Researcher: The target is the high frequency lysogenization protein HflD homolog from Idiomarina loihiensis.

Target sequence: MNEWQQRVIALAGMSLSAMAVQKLARSGELYPESISNTLVHSLLQQNPDNIEDIYGGLDNIKPGIQAFIRQAGSNKNKDIEVTRYLIGLIHLSRRLLKQPDILNLLGERITQVKRQKEEFEFENYRIQQSLAGIYRELISPLGQPIRINGNPEFLKRDSNQHHIRTLLLAGIRSAVLWQQVGGKRRHFVFSRKKMLDTAQQLLHVA

Starting minibinder: MKLSKKLVKTIVKIAEEDDEDLSDEELDEAFDFMSKVSKALYEKYGIEIKPYKRGDPYFDDFADNILTAIIFVDDNLGIEFDFKHE

Folding the sequences together gives this model.
Amino acid sequence: MNEWQQRVIALAGMSLSAMAVQKLARSGELYPESISNTLVHSLLQQNPDNIEDIYGGLDNIKPGIQAFIRQAGSNKNKDIEVTRYLIGLIHLSRRLLKQPDILNLLGERITQVKRQKEEFEFENYRIQQSLAGIYRELISPLGQPIRINGNPEFLKRDSNQHHIRTLLLAGIRSAVLWQQVGGKRRHFVFSRKKMLDTAQQLLHVA
Amino acid sequence: MKLSKKLVKTIVKIAEEDDEDLSDEELDEAFDFMSKVSKALYEKYGIEIKPYKRGDPYFDDFADNILTAIIFVDDNLGIEFDFKHE
């Protein structure tokens, strides 16, 4: 994949995270389950051979590509709440990248969660609890918190809070990845057509 | 609101911490525009992007957050560019 394809895939990861957080916060459910699985998989991939393997294959990230096109395209159906989450994710990722000690500790904590899942066969709820702890301890203090709107009955439940923080952590890692593959703020203004054309091309790949 | 190619480049320089060669006039113009966007986002959508003045360690974060918002809501805010997107 070329540089623009890699940048769009990372932007799709962020967009999938933001959309998933909104769905879970509003309805208490995240459907289909593959959305959550894709985002958790992306957190646990530390040394991928290529960018699509971070998400478990191109088909898994296509819903994120669709979400990115919806938010970045010229249309009246943009979701302002998803936009607010995207701004927050990029903001916190910028702060994280300026603190290499925290970034290193994040990598070490992710390695331990990967062992919990792969070697000790921990259940999904325990993995989400661990990932939510990482977000709360290492990411939330970095800057302005991302305020999550939704149904208070779902938001007050610990399992939903852990799940939301896990999804947010995956969004942060996608935002870091975006910068690592050469994503720049100026691309949002000067290269929007190139990004959207690339996203459309990726949707039509088998 | 009107957004020239020069003004966008100024805001990008601030966001990328490459603003050492910008004049006081360029920085003031950029801050004024970013503040207008921040106010419009809050009034219209309740989106809070905290403004920071130059000299604040978070001035680049303010510019970065504004650039991020522009791609997603420029149509909604009536932002008019004097250049064509690539």
């Amino acid at each position: 994949m070329n540089e623009w394809q890699q940048r769009v895939i990372a932007l799709a990861g962020m967009s999938l995270s933001a959309m998933a957080v909104q769905k879970l916060a509003r309805s208490g459910e995240l459907y289909p389950e593959s959305i959550s699985n894709t985002l958790v998989h992306s957190l646990l991939q530390q040394n991928p051979d290529n960018i699509e393997d971070i998400y478990g294959g191109l088909d898994n990230i296509k819903p994120g590509i669709q979400a990115f096109i919806r938010q970045a395209g010229s249309n009246k159906n943009k979701d302002i709440e998803v936009t607010r989450y995207l701004i927050g994710l990029i903001h916190l990722s910028r702060r994280l990248l300026k603190q290499p000690d925290i970034l290193n500790l994040l990598g070490e904590r992710i390695t331990q969660v990967k062992r919990q899942k792969e070697e000790f066969e921990f259940e999904n709820y325990r993995i989400q609890q661990s990932l939510a702890g990482i977000y709360r301890e290492l990411i939330s203090p970095l800057g302005q918190p991302i305020r999550i709107n939704g149904n208070p009955e779902f938001l007050k439940r610990d399992s939903n809070q852990h799940h939301i923080r896990t999804l947010l952590l995956a969004g942060i890692r996608s935002a870091v990845l975006w910068q690592q593959v050469g994503g720049k703020r100026r691309h949002f203004v000067f290269s929007r057509k190139k990004m959207l054309d690339t996203a459309q091309q990726l949707l039509h790949v088998a | 609101m009107k957004l020239s190619k020069k003004l966008v480049k100024t805001i990008v320089k601030i966001a990328e911490e490459d603003d050492e060669d910008l004049s006081d006039e360029e920085l003031d113009e950029a801050f004024d525009f970013m503040s207008k966007v921040s106010k419009a986002l809050y009034e219209k959508y309740g989106i809070e992007i905290k403004p920071y003045k130059r000299g604040d360690p978070y001035f680049d974060d303010f510019a970065d957050n504004i650039l991020t918002a522009i791609i997603f809501v420029d149509d909604n805010l009536g932002i008019e560019f004097d250049f064509k997107h690539e």

Modeller: All structures and binding effects here are computed predictions, not laboratory measurements.

Researcher: What does E86->W do at the binder's C-terminus?

Modeller: Predicted binding is about the same, so E86 stays. Backbone hydrogen bonds to target F190, K193 and K194 give way to packing against R192 and K193, perhaps an even trade.

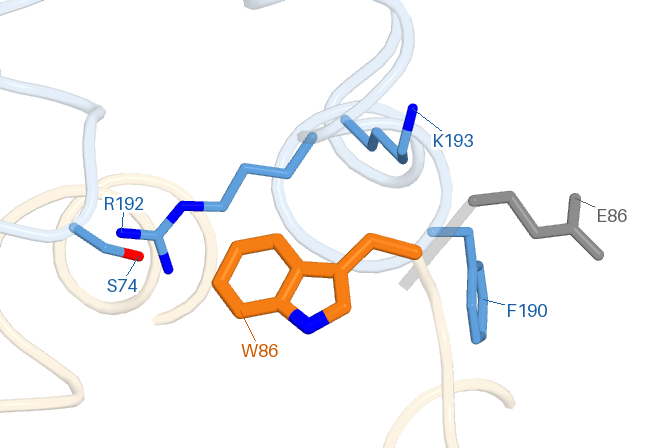
E86->W, old side chain gray and new orange, with target S74, F190, R192 and K193 in blue. Throughout, dashed lines are the polar contacts of just the one model drawn; the text counts only contacts that most of the models share.

Researcher: And D74->R/D75->N/H85->E, in helix 3 and the tail?

Modeller: Predicted binding hardly moves, and none is kept. Binder position 74 loses its salt bridges to target K78 and R192, while E85 gains one to R192, possibly compensating. The new asparagine rests against target N75.

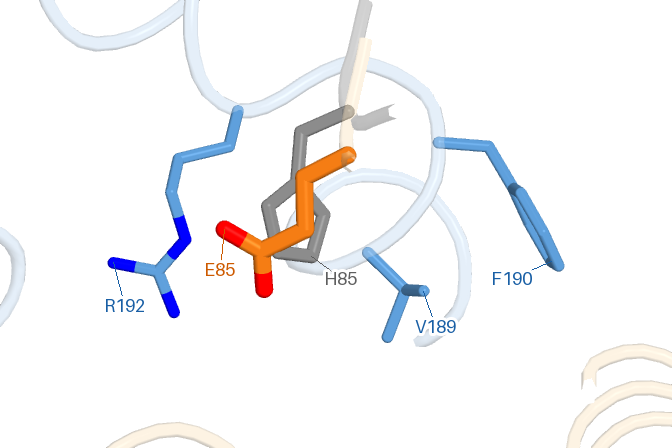
H85->E with target V189, F190 and R192.

Researcher: What about A15->E/D60->Q/D61->Y, in helices 1 and 3?

Modeller: Predicted binding is far weaker. E15 adds salt bridges to target R94 and R185, but those from binder D60 and D61 to R94, R95 and K98 disappear. Q60 hydrogen-bonds to target K98 instead, and Y61 to H91. This basic patch probably prefers an acid on helix 3, though no substitution can be blamed alone.

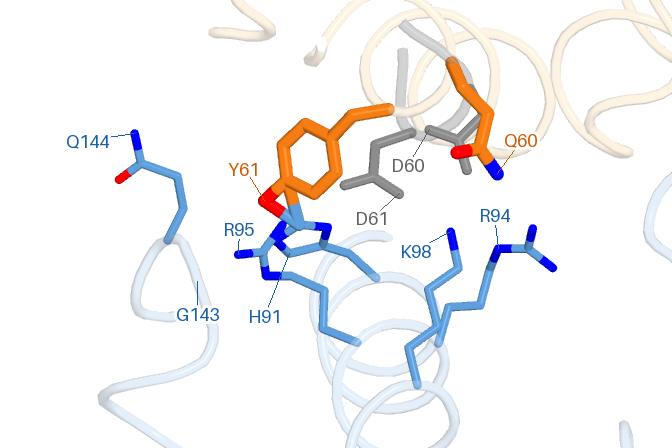
D61->Y and D60->Q with target H91, R94, R95 and K98.

Researcher: How does V73->I fare in helix 3?

Modeller: It leaves predicted binding essentially unchanged, so valine remains. Isoleucine keeps the contact with target T83 and also reaches I80, without evident benefit.

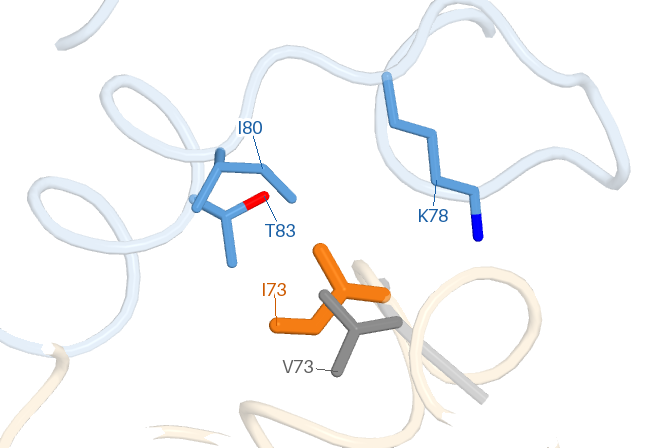
V73->I with target K78, I80 and T83.

Researcher: And K5->V/E16->Q/D64->W, in helices 1 and 3?

Modeller: Predicted binding is much weaker, and the binder cannot be placed reliably, so its new contacts are unknown. Previously, K5 lay against target F190, E16 paired with target R186, and D64 bridged target R94 and R185. Losing acids beside these arginines is a plausible cause, but the effects are not separated.

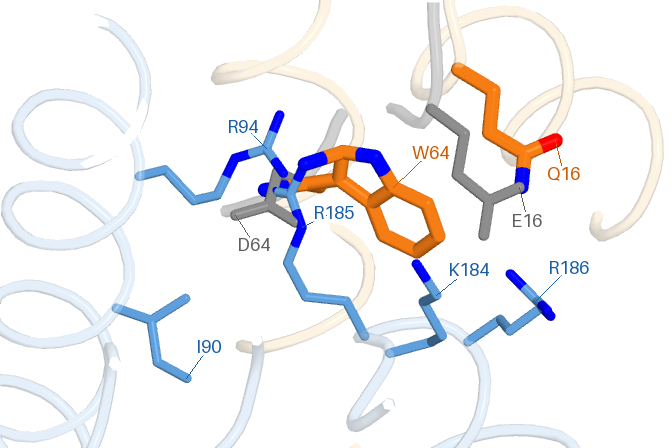
D64->W and E16->Q with target I90, R94, R185 and R186.

Researcher: What comes of D60->S/I71->F/H85->E, in helix 3 and the tail?

Modeller: Predicted binding is stronger, making this the best design so far. Where I71 touched target F188 and R192, the larger aromatic F71 also reaches F68, A72 and M195 and makes a backbone hydrogen bond to R192. Binder position 85 now hydrogen-bonds to the target backbone at R192 and K193 rather than V189. S60 replaces salt bridges to target R94 and K98 with a hydrogen bond to R94. Fuller hydrophobic packing may explain the gain, but the credit belongs to all three together.

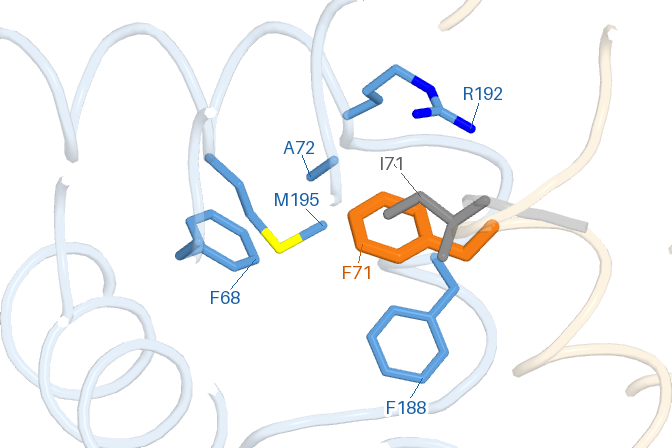
I71->F with target F68, A72, F188, R192 and M195.

Researcher: On that design, what does D75->N do in helix 3?

Modeller: There is no real change in predicted binding, and D75 stays. The aspartate only grazes target N75, and the asparagine only brushes target S74.

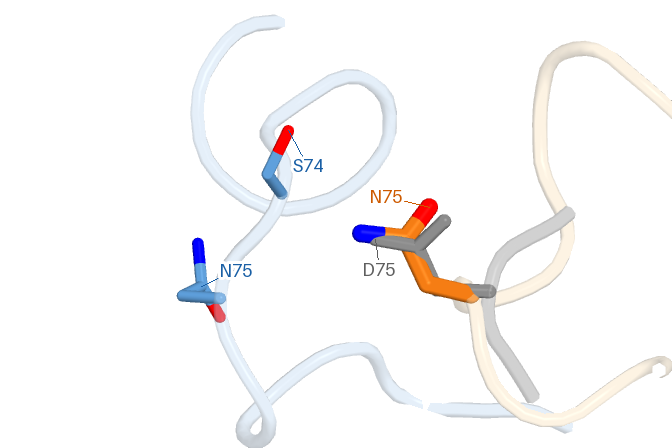
D75->N with target S74 and N75.

Researcher: How about V8->I/V12->Q/N65->D, in helices 1 and 3?

Modeller: Together they weaken predicted binding. Binder positions 8 and 12 keep their target partners, V189, F190 and R186, and D65 gains a hydrogen bond to target H91, which N65 scarcely reached. Binder E85 loses packing against target F190 and R192, but the contacts offer no clear explanation.

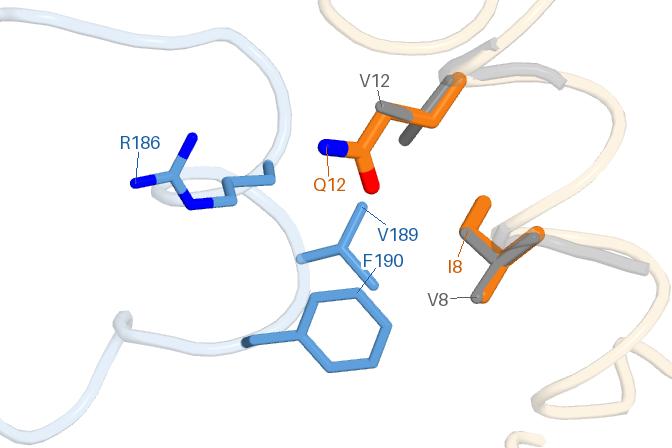
V8->I and V12->Q with target R186, V189 and F190.

Researcher: And D61->R, in helix 3?

Modeller: Predicted binding is weaker. D61 forms salt bridges with target R94, R95 and K98. Arginine instead lies against H91 and R95, bringing like charges together. Attraction presumably becomes repulsion, and the result fits the earlier trial containing Y61, which also lacked this acid.

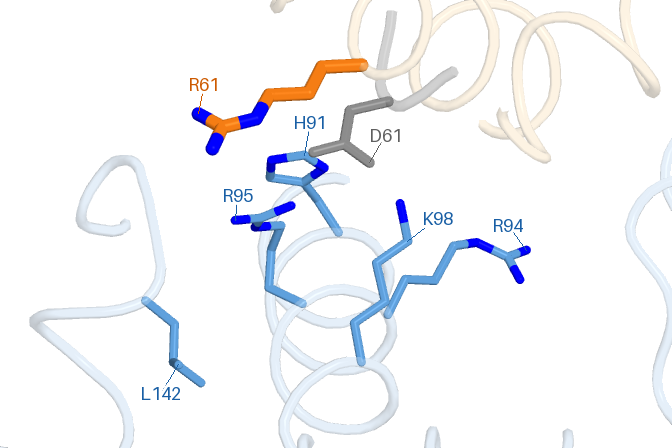
D61->R with target H91, R94, R95 and K98.

Researcher: What happens with E85->Y in the tail?

Modeller: It gives weaker predicted binding. Glutamate's hydrogen bonds to the target backbone at R192 and K193 are replaced by one at F188, and binder F71 loses its bond to R192. A carboxylate may suit this stretch of backbone better than a bulky ring.

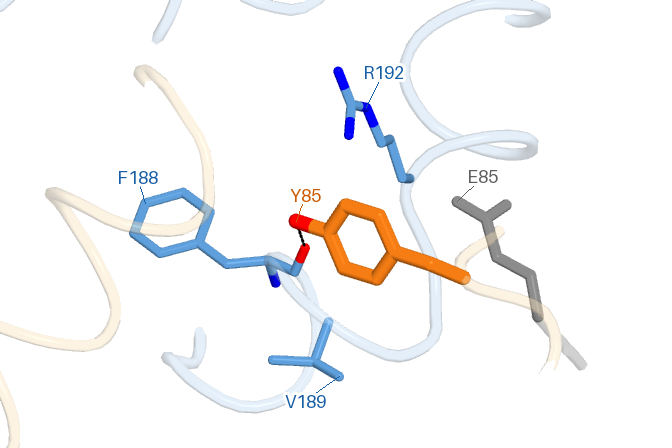
E85->Y, with the old binder laid onto the new pose, beside target F188, V189 and R192.

Researcher: And D75->S, back in helix 3?

Modeller: Predicted binding holds level, so it is not adopted. Serine only skims target S74, N75 and K78, remaining as peripheral as aspartate.

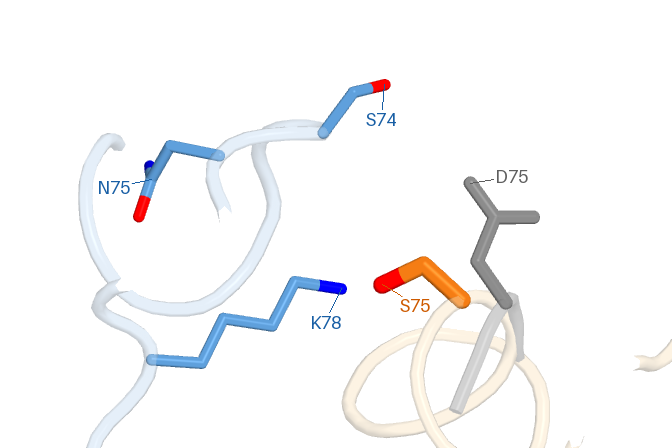
D75->S with target S74, N75 and K78.

Researcher: What does V73->L do in that helix?

Modeller: Predicted binding strengthens, and leucine joins the best design so far. Like valine, it sits against target T83. Since isoleucine made no difference in an earlier design, leucine's shape or greater helix propensity may matter, but the contacts do not settle it.

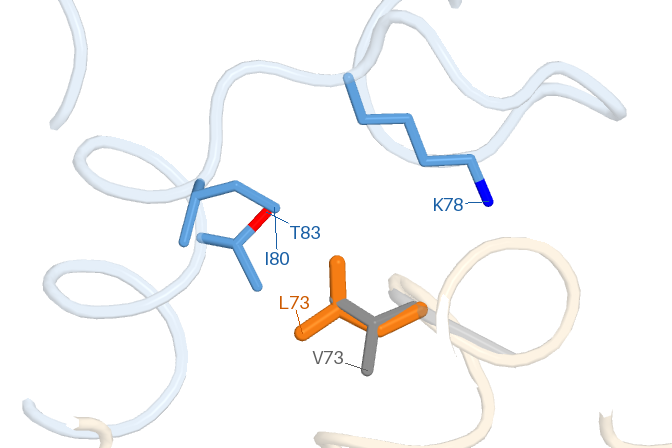
V73->L with target K78, I80 and T83.

Researcher: How does nearby N76->E fare?

Modeller: Predicted binding is similar, so N76 stays. Glutamate turns a marginal contact into a salt bridge with target K78, but binder D74 loses its own bridge to that lysine, so the effects may cancel.

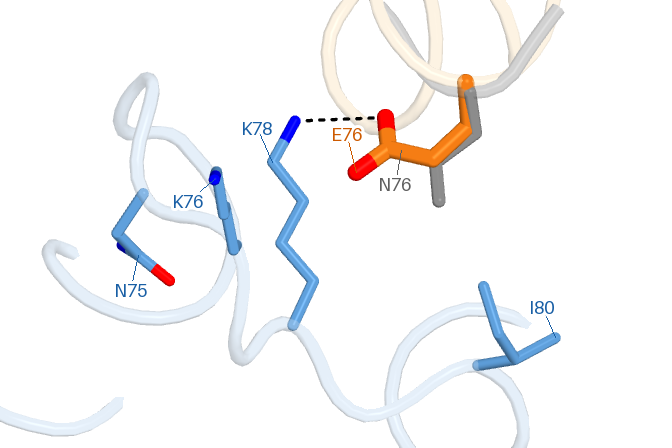
N76->E with target N75, K76, K78 and I80.

Researcher: And D74->G, also in helix 3?

Modeller: Predicted binding is slightly stronger, and glycine is carried forward. It makes no lasting contact, giving up salt bridges to target K78 and R192. However, binder D75 takes over R192 and T68 reaches target I90, so a small readjustment may outweigh the loss.

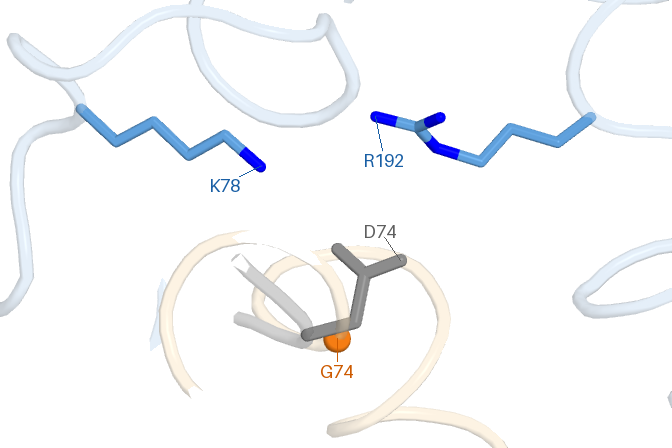
D74->G with target K78 and R192.

Researcher: What about V12->E in helix 1?

Modeller: The result is slightly weaker predicted binding, so valine stays. Glutamate still rests on target R186 and adds a hydrogen bond to its backbone, but no salt bridge. Losses elsewhere, including binder E17's bridge to target R94, may account for the dip.

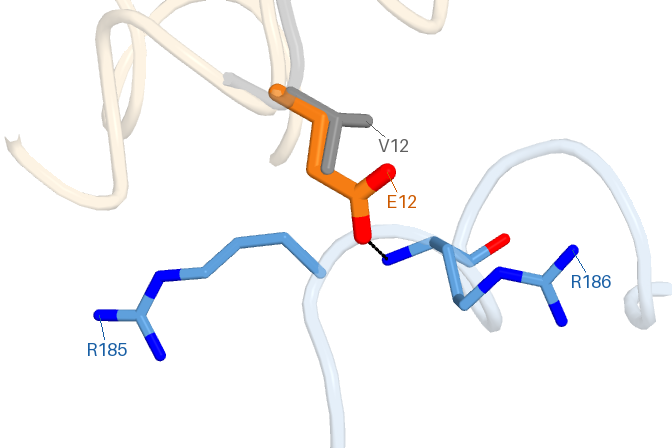
V12->E with target R185 and R186.

Researcher: Which design is best overall?

Modeller: The one carrying D60->S/I71->F/V73->L/D74->G/H85->E. Its predicted binding is far stronger than the starting design's, and its interface is modelled with confidence.

Final sequence: MKLSKKLVKTIVKIAEEDDEDLSDEELDEAFDFMSKVSKALYEKYGIEIKPYKRGDPYFSDFADNILTAIFFLGDNLGIEFDFKEE

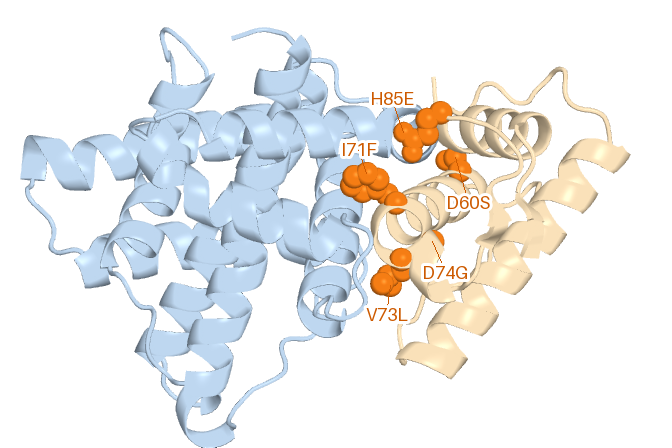
The whole final complex, target pale blue and binder pale orange, with side chains that differ from the start as orange spheres.

Researcher: What does this target want from a binder?

Modeller: The predictions favor acids at binder positions 61 and 64, facing target R94, R95, K98 and R185, although only 61 is tested alone. Further along helix 3, they favor hydrophobic packing: F71 against target F68, F188 and M195, the unvaried F72 against target T83 and L86, and L73 against T83. Binder V8 and V12 cover target V189, F190 and R186, while E85 holds the target backbone at R192 and K193. Support for F71 and S60 comes only from a combined trial.

Binder positions 60 and 74 need no acid, and 75, 76 and 86 tolerate the substitutions tried. The predictions argue against a positive charge at 61, tyrosine at 85 and, less firmly, polar replacements at 12 or aromatic rings in place of the acids at 61 and 64.